User: The target is a BlaI/MecI/CopY family transcriptional regulator from Eubacteriales.

Target sequence: MNRRTTEISQCELTVMKCIWDLKAETGEVTCAQVMEKLKEDYGLTYKDTTVYTFLKNLINKGFVSSEKKGITYYTPIRKEEDYRTDLLKQSKKFWFNDSVADFVEAVLKLDTITAEDKKKIKGLIK

Starting nanobody, numbered sequentially along the chain: EVQLVESGGGVVQPGGSLRLSCAASGFTDSIRINYWYRQAAGIERELIASITLDGIIYYVDSVKGRFTISRDNSENTMYLQMNSLRAEDTGLYYCAAYAELSPPDDDTYWGQGTLVTVSS

Computed backbone of the complex, before any changes:
């Protein structure tokens, strides 16, 4: 695959996140559900025509498929885990000279990291 | 009307290859993305590969590196080259095409499917 993970806008990514969450929660994704999820999770209230534009863009960019069964249902093509992994690789390359150790060191220095986090991370390294 | 017809399915041994074709008739300029789905007995069909009008390609992990989607726009034909076939690849293979109209009237058109059986 030759697609870069940053080809979609932040607004499109927010809609895509709603789609991944809805798929996991209900198994079905409609425009109305996406509109509700955007409001509930992000405080965003868009007109349906605006949400349809984001959905169309995601479809044309190969992130989402659609199927009409009375009304239109949307299904993720790209897995959230795969997209997240690509972003991690890009951050590692861009900010940390492709060094996993430097990336992990930066994470360990976050002011939000807890003692429980450090204990769990220590257990993953054997 | 847009019609999609799959061909190329058959019986093959593990490790073998098949090439599926999907011919479209009644072509419309609104077709934006083409898909291959497969359906094993007793489960829902799943998307396995897609190609957009601009040539952006996606594969699910289970077929990546073994299957290749391509499209010949001059003949309105989409292909799926399937190599290194495994028993779990057995199923009914559908082609589909997304046609962009005015929302919410956008639609996906489906073929009838072609059967692929991978058995020793």
């Amino acid at each position: 695959m030759n697609r870069r993970t940053t080809e979609i806008s932040q607004c499109e990514l927010t809609v895509m996140k709603c789609i991944w969450d809805l798929k996991a929660e209900t198994g079905e994704v409609t425009c109305a559900q996406v509109m509700e999820k955007l409001k509930e999770d992000y405080g965003l209230t868009y007109k349906d025509t605006t949400v349809y534009t984001f959905l169309k863009n995601l479809i044309n960019k190969g992130f989402v498929s659609s199927e009409k069964k009375g009304i239109t249902y949307y299904t993720p093509i790209r897995k959230e885990e795969d997209y997240r992994t690509d972003l991690l690789k890009q951050s590692k390359k861009f900010w940390f000279n492709d060094s996993v150790a430097d990336f992990v060191e930066a994470v360990l220095k976050l002011d939000t990291i807890t003692a429980e986090d450090k204990k769990k991370i220590k257990g993953l390294i054997k | 009307e847009v019609q999609l017809v799959e061909s190329g399915g058959g019986v093959v041994q593990p490790g073998g290859s098949l090439r599926l074709s999907c011919a479209a008739s009644g072509f419309t300029d609104s077709i934006r993305i083409n898909y291959w789905y497969r359906q094993a007995a007793g489960i829902e069909r799943e998307l396995i590969a897609s190609i957009t009008l601009d040539g952006i390609i996606y594969y699910v992990d289970s077929v990546k590196g073994r299957f290749t989607i391509s499209r010949d726009n001059s003949e309105n034909t989409m292909y799926l080259q399937m190599n290194s076939l495994r028993a779990e690849d057995t199923g009914l293979y559908y082609c589909a095409a997304y046609a962009e109209l005015s929302p919410p009237d956008d639609d996906t058109y489906w073929g009838q499917g072609t059967l692929v059986t991978v058995s020793s």

Model: All structures and binding outcomes here are computational estimates, and none has been measured.

User: What does P103V do in the binder's CDR3?

Model: It ranks lower, so the start remains the working design. Pro103 has no consistent target contact, and the valine variant cannot be placed reliably. Proline restricts the backbone, so it may help by shaping the loop.

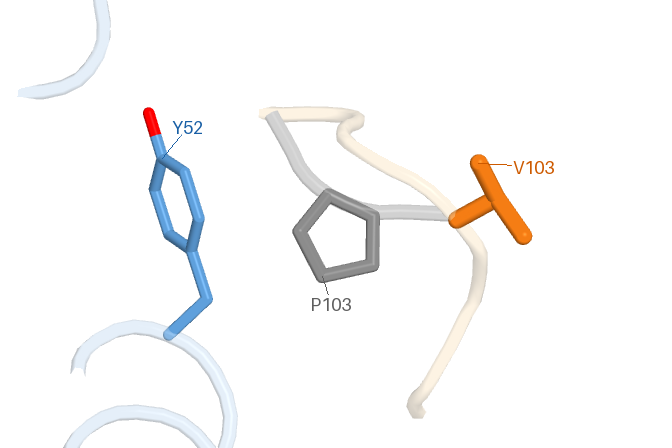
P103V is overlaid on the earlier pose near target Tyr52, with the old side chain gray, the new one orange and target residues blue. Dashes in these pictures mark polar contacts in a single prediction; the text follows the consensus of the predictions, so the two can differ.

User: How about D107F, in the same loop?

Model: Predicted binding is weaker. Binder Asp107 rests against target Lys68, while the variant has no dependable pose. A small acid plausibly suits that positive neighbor better than a bulky, uncharged ring.

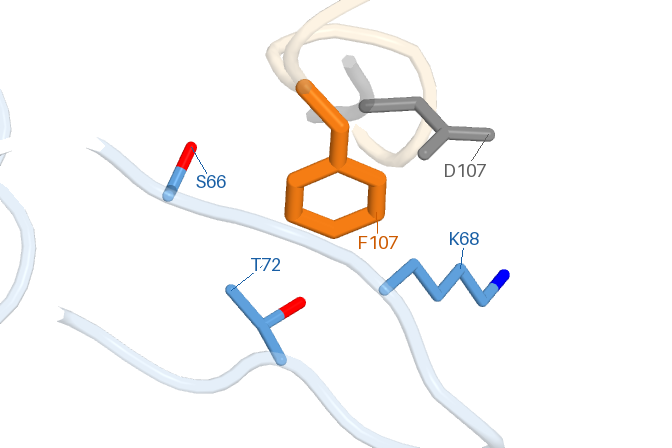
D107F is shown with target Ser66, Lys68 and Thr72.

User: And Y58E in CDR2?

Model: This ranks lower. Binder Tyr58 lies against target Ile77 and Arg78. Glutamate could in principle pair with arginine, but no convincing arrangement emerges, perhaps because a charged group covers the nonpolar isoleucine poorly.

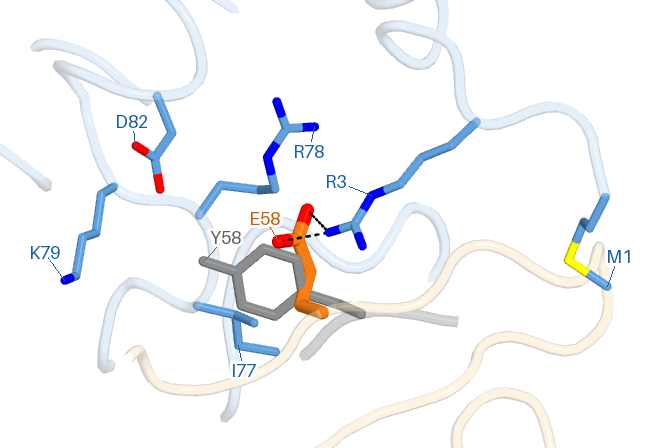
Y58E appears with target residues including Ile77, Arg78 and Lys79.

User: What if D54A in CDR2 joins E100I and P104D in CDR3?

Model: The combination ranks lower, with an uncertain pose. Binder Asp54 and Pro104 have no steady partners, but Glu100 lies along target Lys56 and forms a salt bridge that isoleucine cannot make. That loss may matter, though this step does not separate the replacements.

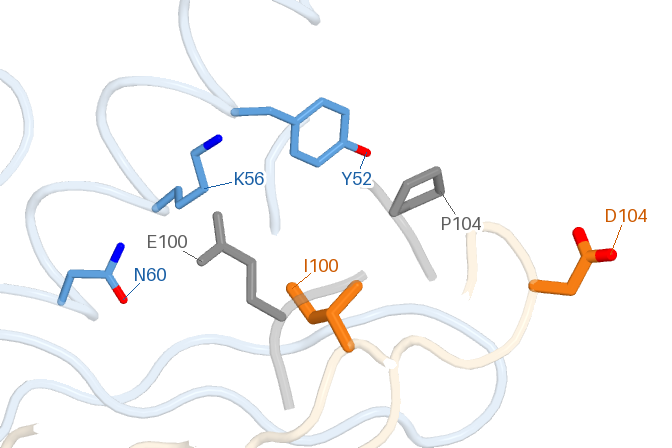
E100I and P104D are overlaid on the earlier pose beside target Tyr52, Lys56 and Asn60.

User: What happens with R32Q in CDR1?

Model: Predicted binding is stronger, and this becomes the working design. Both arginine and the shorter, neutral glutamine only graze target Asn60. However, the binder shifts, and its Asp106 gains a salt bridge to target Lys56, so the benefit may be indirect.

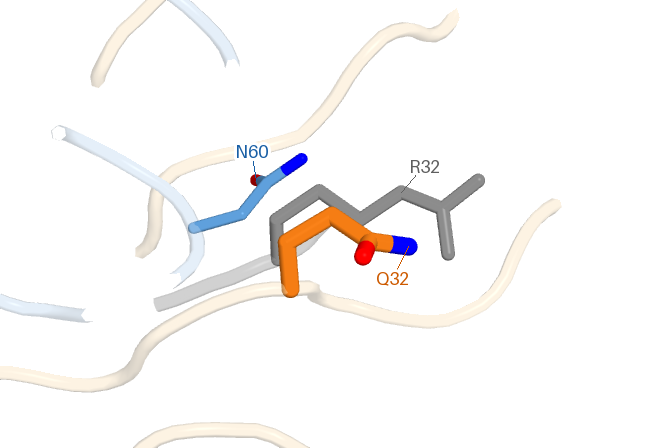
R32Q is shown beside target Asn60.

User: On that background, how does Y58I fare?

Model: It ranks far lower. Binder Tyr58 leans on target Ile77, and with isoleucine the placement becomes unreliable. Hydrophobicity alone seems insufficient here; tyrosine's reach or flat shape may count.

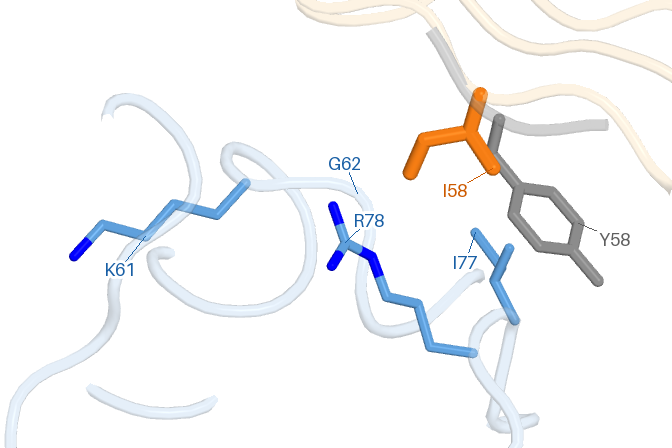
Y58I appears with target Lys61, Gly62, Ile77 and Arg78.

User: What about I56D and I57F in CDR2, with Y98E in CDR3?

Model: Predicted binding is much weaker, and no clear pose results. In the working design, Ile56 brushes target Arg4, Ile57 has no regular contact, and Tyr98 sits against target Ile59. Putting a charge beside that nonpolar helix residue could be costly, but the other replacements may share the blame.

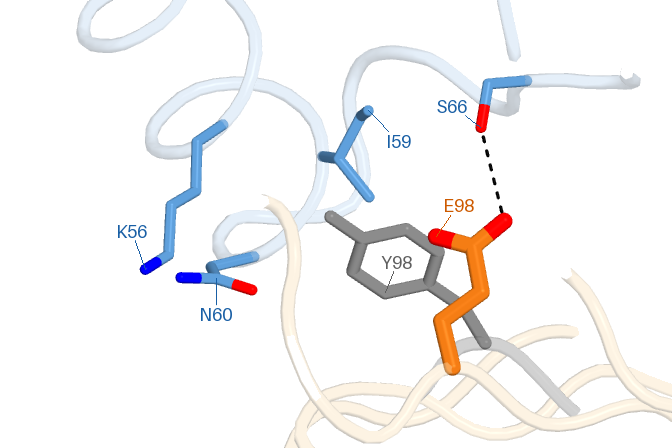
Y98E is shown with target Lys56, Ile59, Asn60 and Ser66.

User: How does T108Q in CDR3 compare?

Model: It ranks much lower. Binder Thr108 hydrogen-bonds to the backbone of Ser66 in a target strand. Glutamine can also form hydrogen bonds, but the variant lacks a credible pose, suggesting that its polar group reaches too far.

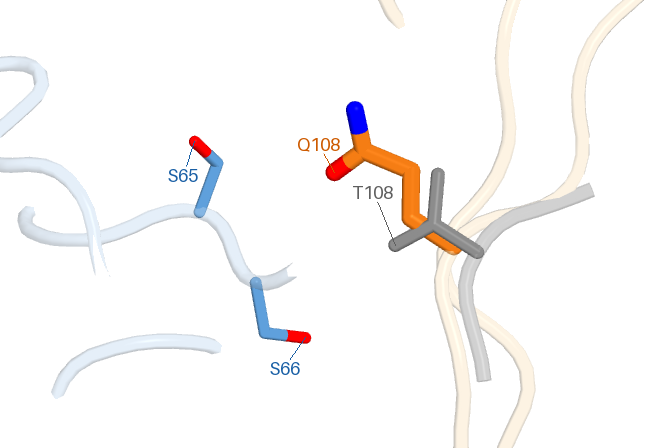
T108Q appears beside target Ser65 and Ser66.

User: And nearby D106V?

Model: Predicted binding is far weaker. Valine cannot reproduce the salt bridge from binder Asp106 to target Lys56, and the complex is too uncertain to show any substitute contact.

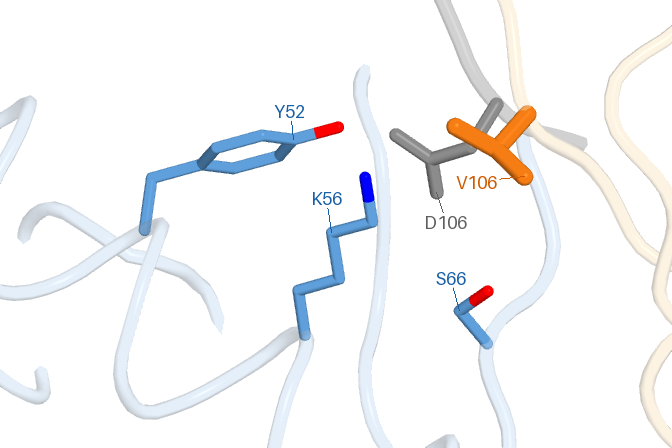
D106V is shown with target Tyr52, Lys56 and Ser66.

User: What does D54A do alone?

Model: It ranks far lower. Binder Asp54 has no lasting contact, and alanine just skims target Thr5. Elsewhere, binder Glu100 settles against target Lys56, while binder Asp106 loses its salt bridge to that lysine. This rearrangement may contribute, since the local contacts do not explain the drop.

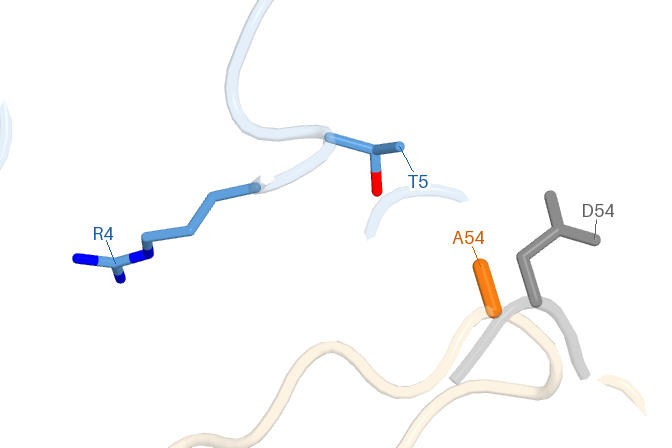
D54A appears near target Arg4 and Thr5.

User: What about D106W?

Model: Predicted binding is weaker, so the binder keeps Asp106. Tryptophan lies against target Lys56 in place of the salt bridge. That packing may explain why it costs less than valine, although charge pairing appears preferable to either.

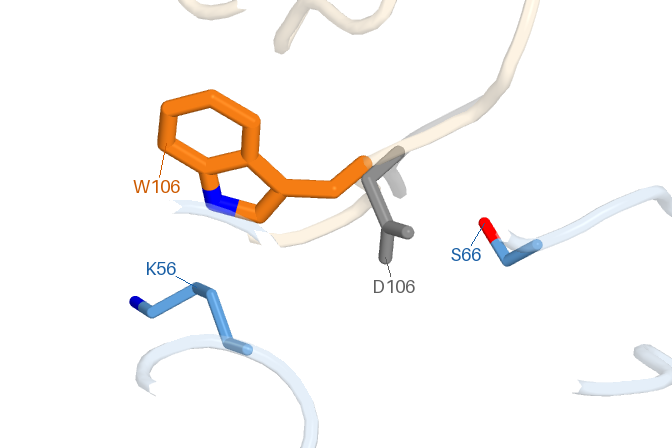
D106W is shown with target Lys56 and Ser66.

User: And D107H, one position along?

Model: This ranks much lower. Binder Asp107 nestles against target Lys68, whereas the histidine variant finds no settled position. Histidine is larger and mostly neutral, so either size or lost charge could be responsible.

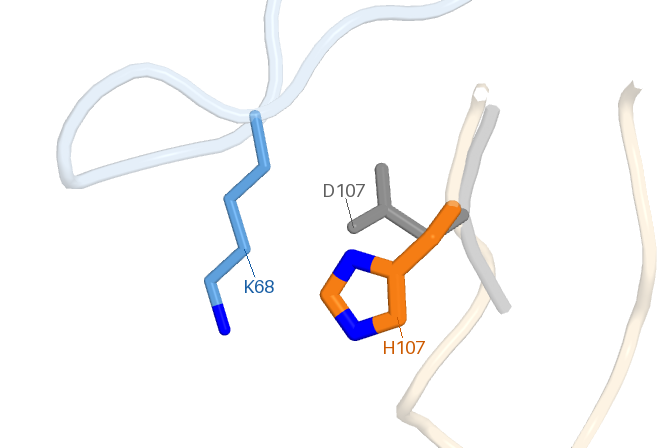
D107H appears beside target Lys68.

User: How does T108L fare?

Model: Predicted binding is much weaker, with no trustworthy pose. Leucine is bulkier than threonine and has no hydroxyl to offer the backbone of target Ser66. Together with the glutamine result, this suggests a need for something both small and polar.

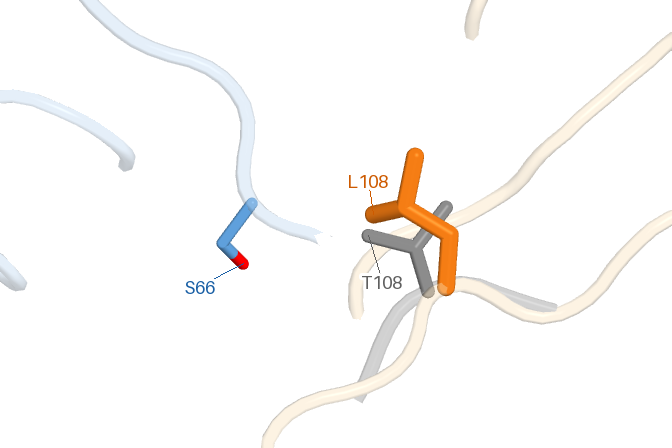
T108L is overlaid on the earlier pose beside target Ser66.

User: Suppose T52V and Y58F in CDR2 come with D107N?

Model: Together they rank far lower and leave the pose unresolved. Beforehand, binder Thr52 lightly touches target Asn60, Lys61 and Gly62, while binder Tyr58 and Asp107 meet target Ile77 and Lys68, respectively. Each replacement roughly preserves shape but removes a hydroxyl or a charge. Polar chemistry therefore seems important, though this step cannot say where.

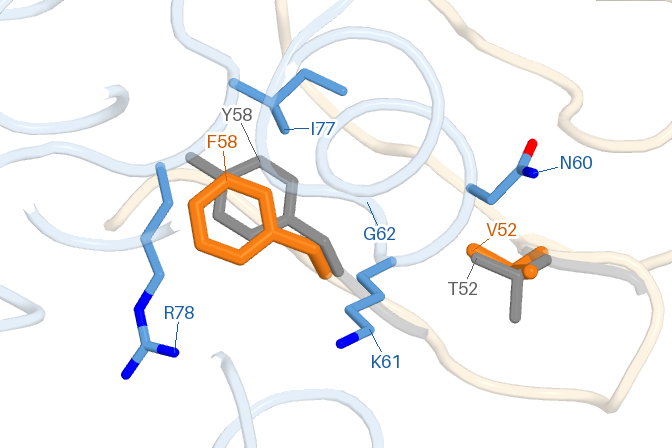
Y58F and T52V are shown with target Asn60, Lys61, Gly62, Ile77 and Arg78.

User: What about P104D, D107W and T108Y, all in CDR3?

Model: Predicted binding is far weaker. In the working design, the Pro104 backbone hydrogen-bonds to target Lys56, Asp107 meets target Lys68, and Thr108 bonds to target Ser66. The variant cannot be positioned with confidence. Large aromatics may crowd the target strand, but no replacement is isolated.

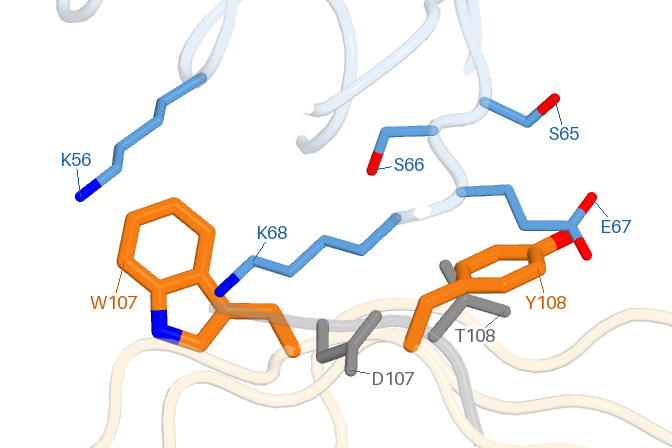
T108Y and D107W are overlaid on the earlier pose with target Lys56 and Ser65 through Lys68.

User: What comes of Q32R, I56Q and P104Y, one in each CDR?

Model: This ranks higher, and all three enter the working design. The restored binder Arg32 now presses against target Asn60, which glutamine only grazes. Where binder Ile56 brushes target Arg4, Gln56 lightly touches target Arg4, Thr5, Lys61 and Arg78, polar surroundings that may suit an amide. Binder Tyr104 has no stable contact, giving up proline's backbone bond to target Lys56. No single replacement can take the credit, especially as glutamine outranks arginine at position 32 on the starting background.

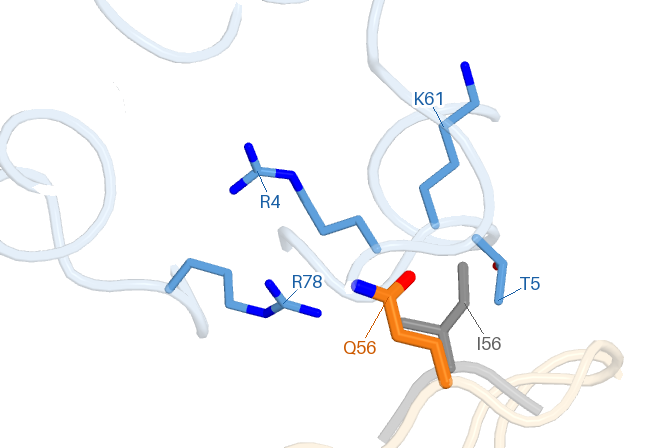
I56Q appears with target Arg4, Thr5, Lys61 and Arg78.

User: From there, what does T108Y do alone?

Model: It ranks much lower, so the binder keeps Thr108 and its hydrogen bond to the target's Ser66 backbone. The variant's placement is doubtful. Tyrosine retains a hydroxyl, but presumably holds it too far out on too large a side chain.

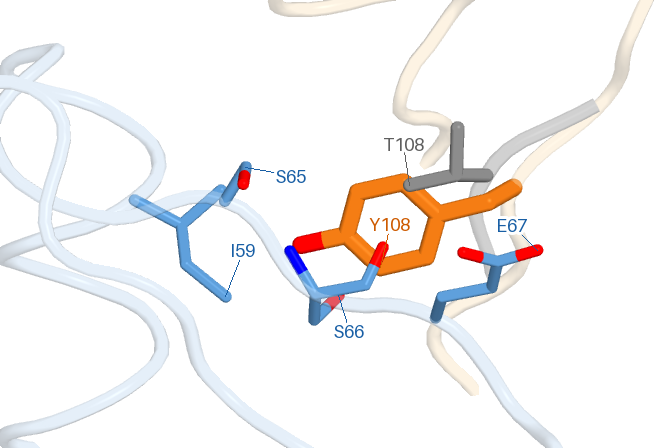
T108Y is overlaid on the earlier pose with target Ile59, Ser65, Ser66 and Glu67.

User: And I33V in CDR1?

Model: Predicted binding is stronger, and Val33 joins the working design. Like isoleucine, it sits against target Ile59 and Asn60. Elsewhere, binder Thr52 gains packing against target Lys61, and binder Tyr58 loses its packing against target Arg78. Trimming one carbon may let the neighboring loop settle more comfortably on the target helix.

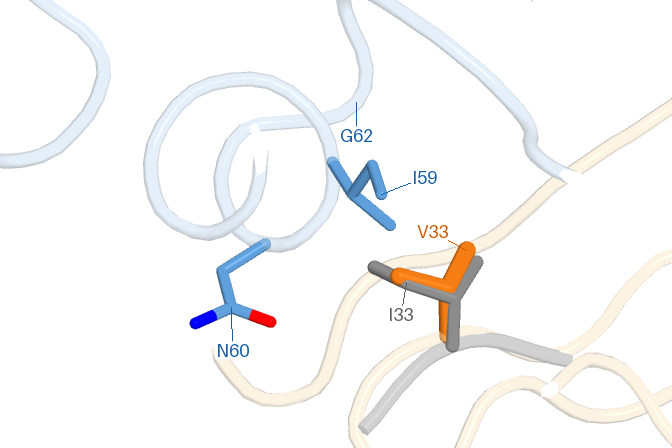
I33V is shown with target Ile59, Asn60 and Gly62.

User: Which design ranks highest overall?

Model: The one carrying I33V, I56Q and P104Y, with Arg32 as at the start. It ranks far higher than the starting design, and its predicted interface is moderately confident.

Its sequence: EVQLVESGGGVVQPGGSLRLSCAASGFTDSIRVNYWYRQAAGIERELIASITLDGQIYYVDSVKGRFTISRDNSENTMYLQMNSLRAEDTGLYYCAAYAELSPYDDDTYWGQGTLVTVSS

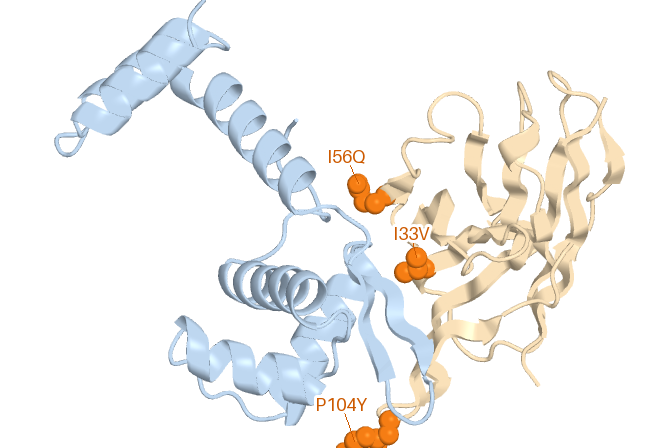
The whole complex shows the target in pale blue and the binder in pale orange, with side chains that differ from the start as orange spheres.

User: What does this target want from a binder?

Model: The predictions favor an acidic CDR3 facing the target's lysines. Binder Glu100 and Asp106 form salt bridges with target Lys56, which also bonds to the binder's Pro103 backbone. Binder Asp105 pairs with target Lys68, with Asp107 packed alongside, and Asp106 adds hydrogen bonds to target Tyr52 and Lys68. At binder position 108, small, polar threonine is preferred for bonding to the target's Ser66 backbone.

Around these polar contacts, they favor closely fitted packing. On the target helix, binder Val33 and Tyr98 cover Ile59, binder Arg32 meets Asn60, and binder Thr52 meets Lys61. Further along, binder Tyr35 rests on target Ser65, binder Leu47 and Tyr58 cover target Ile77, and framework Asp61 pairs with target Lys79.

The predictions disfavor giving up the binder's aspartates at 106 or 107, enlarging Thr108, or exchanging Tyr58 for an acidic or aliphatic residue. They also favor keeping binder Asp54 and Pro103, whose replacements rank lower even in designs where those residues have no steady target contact.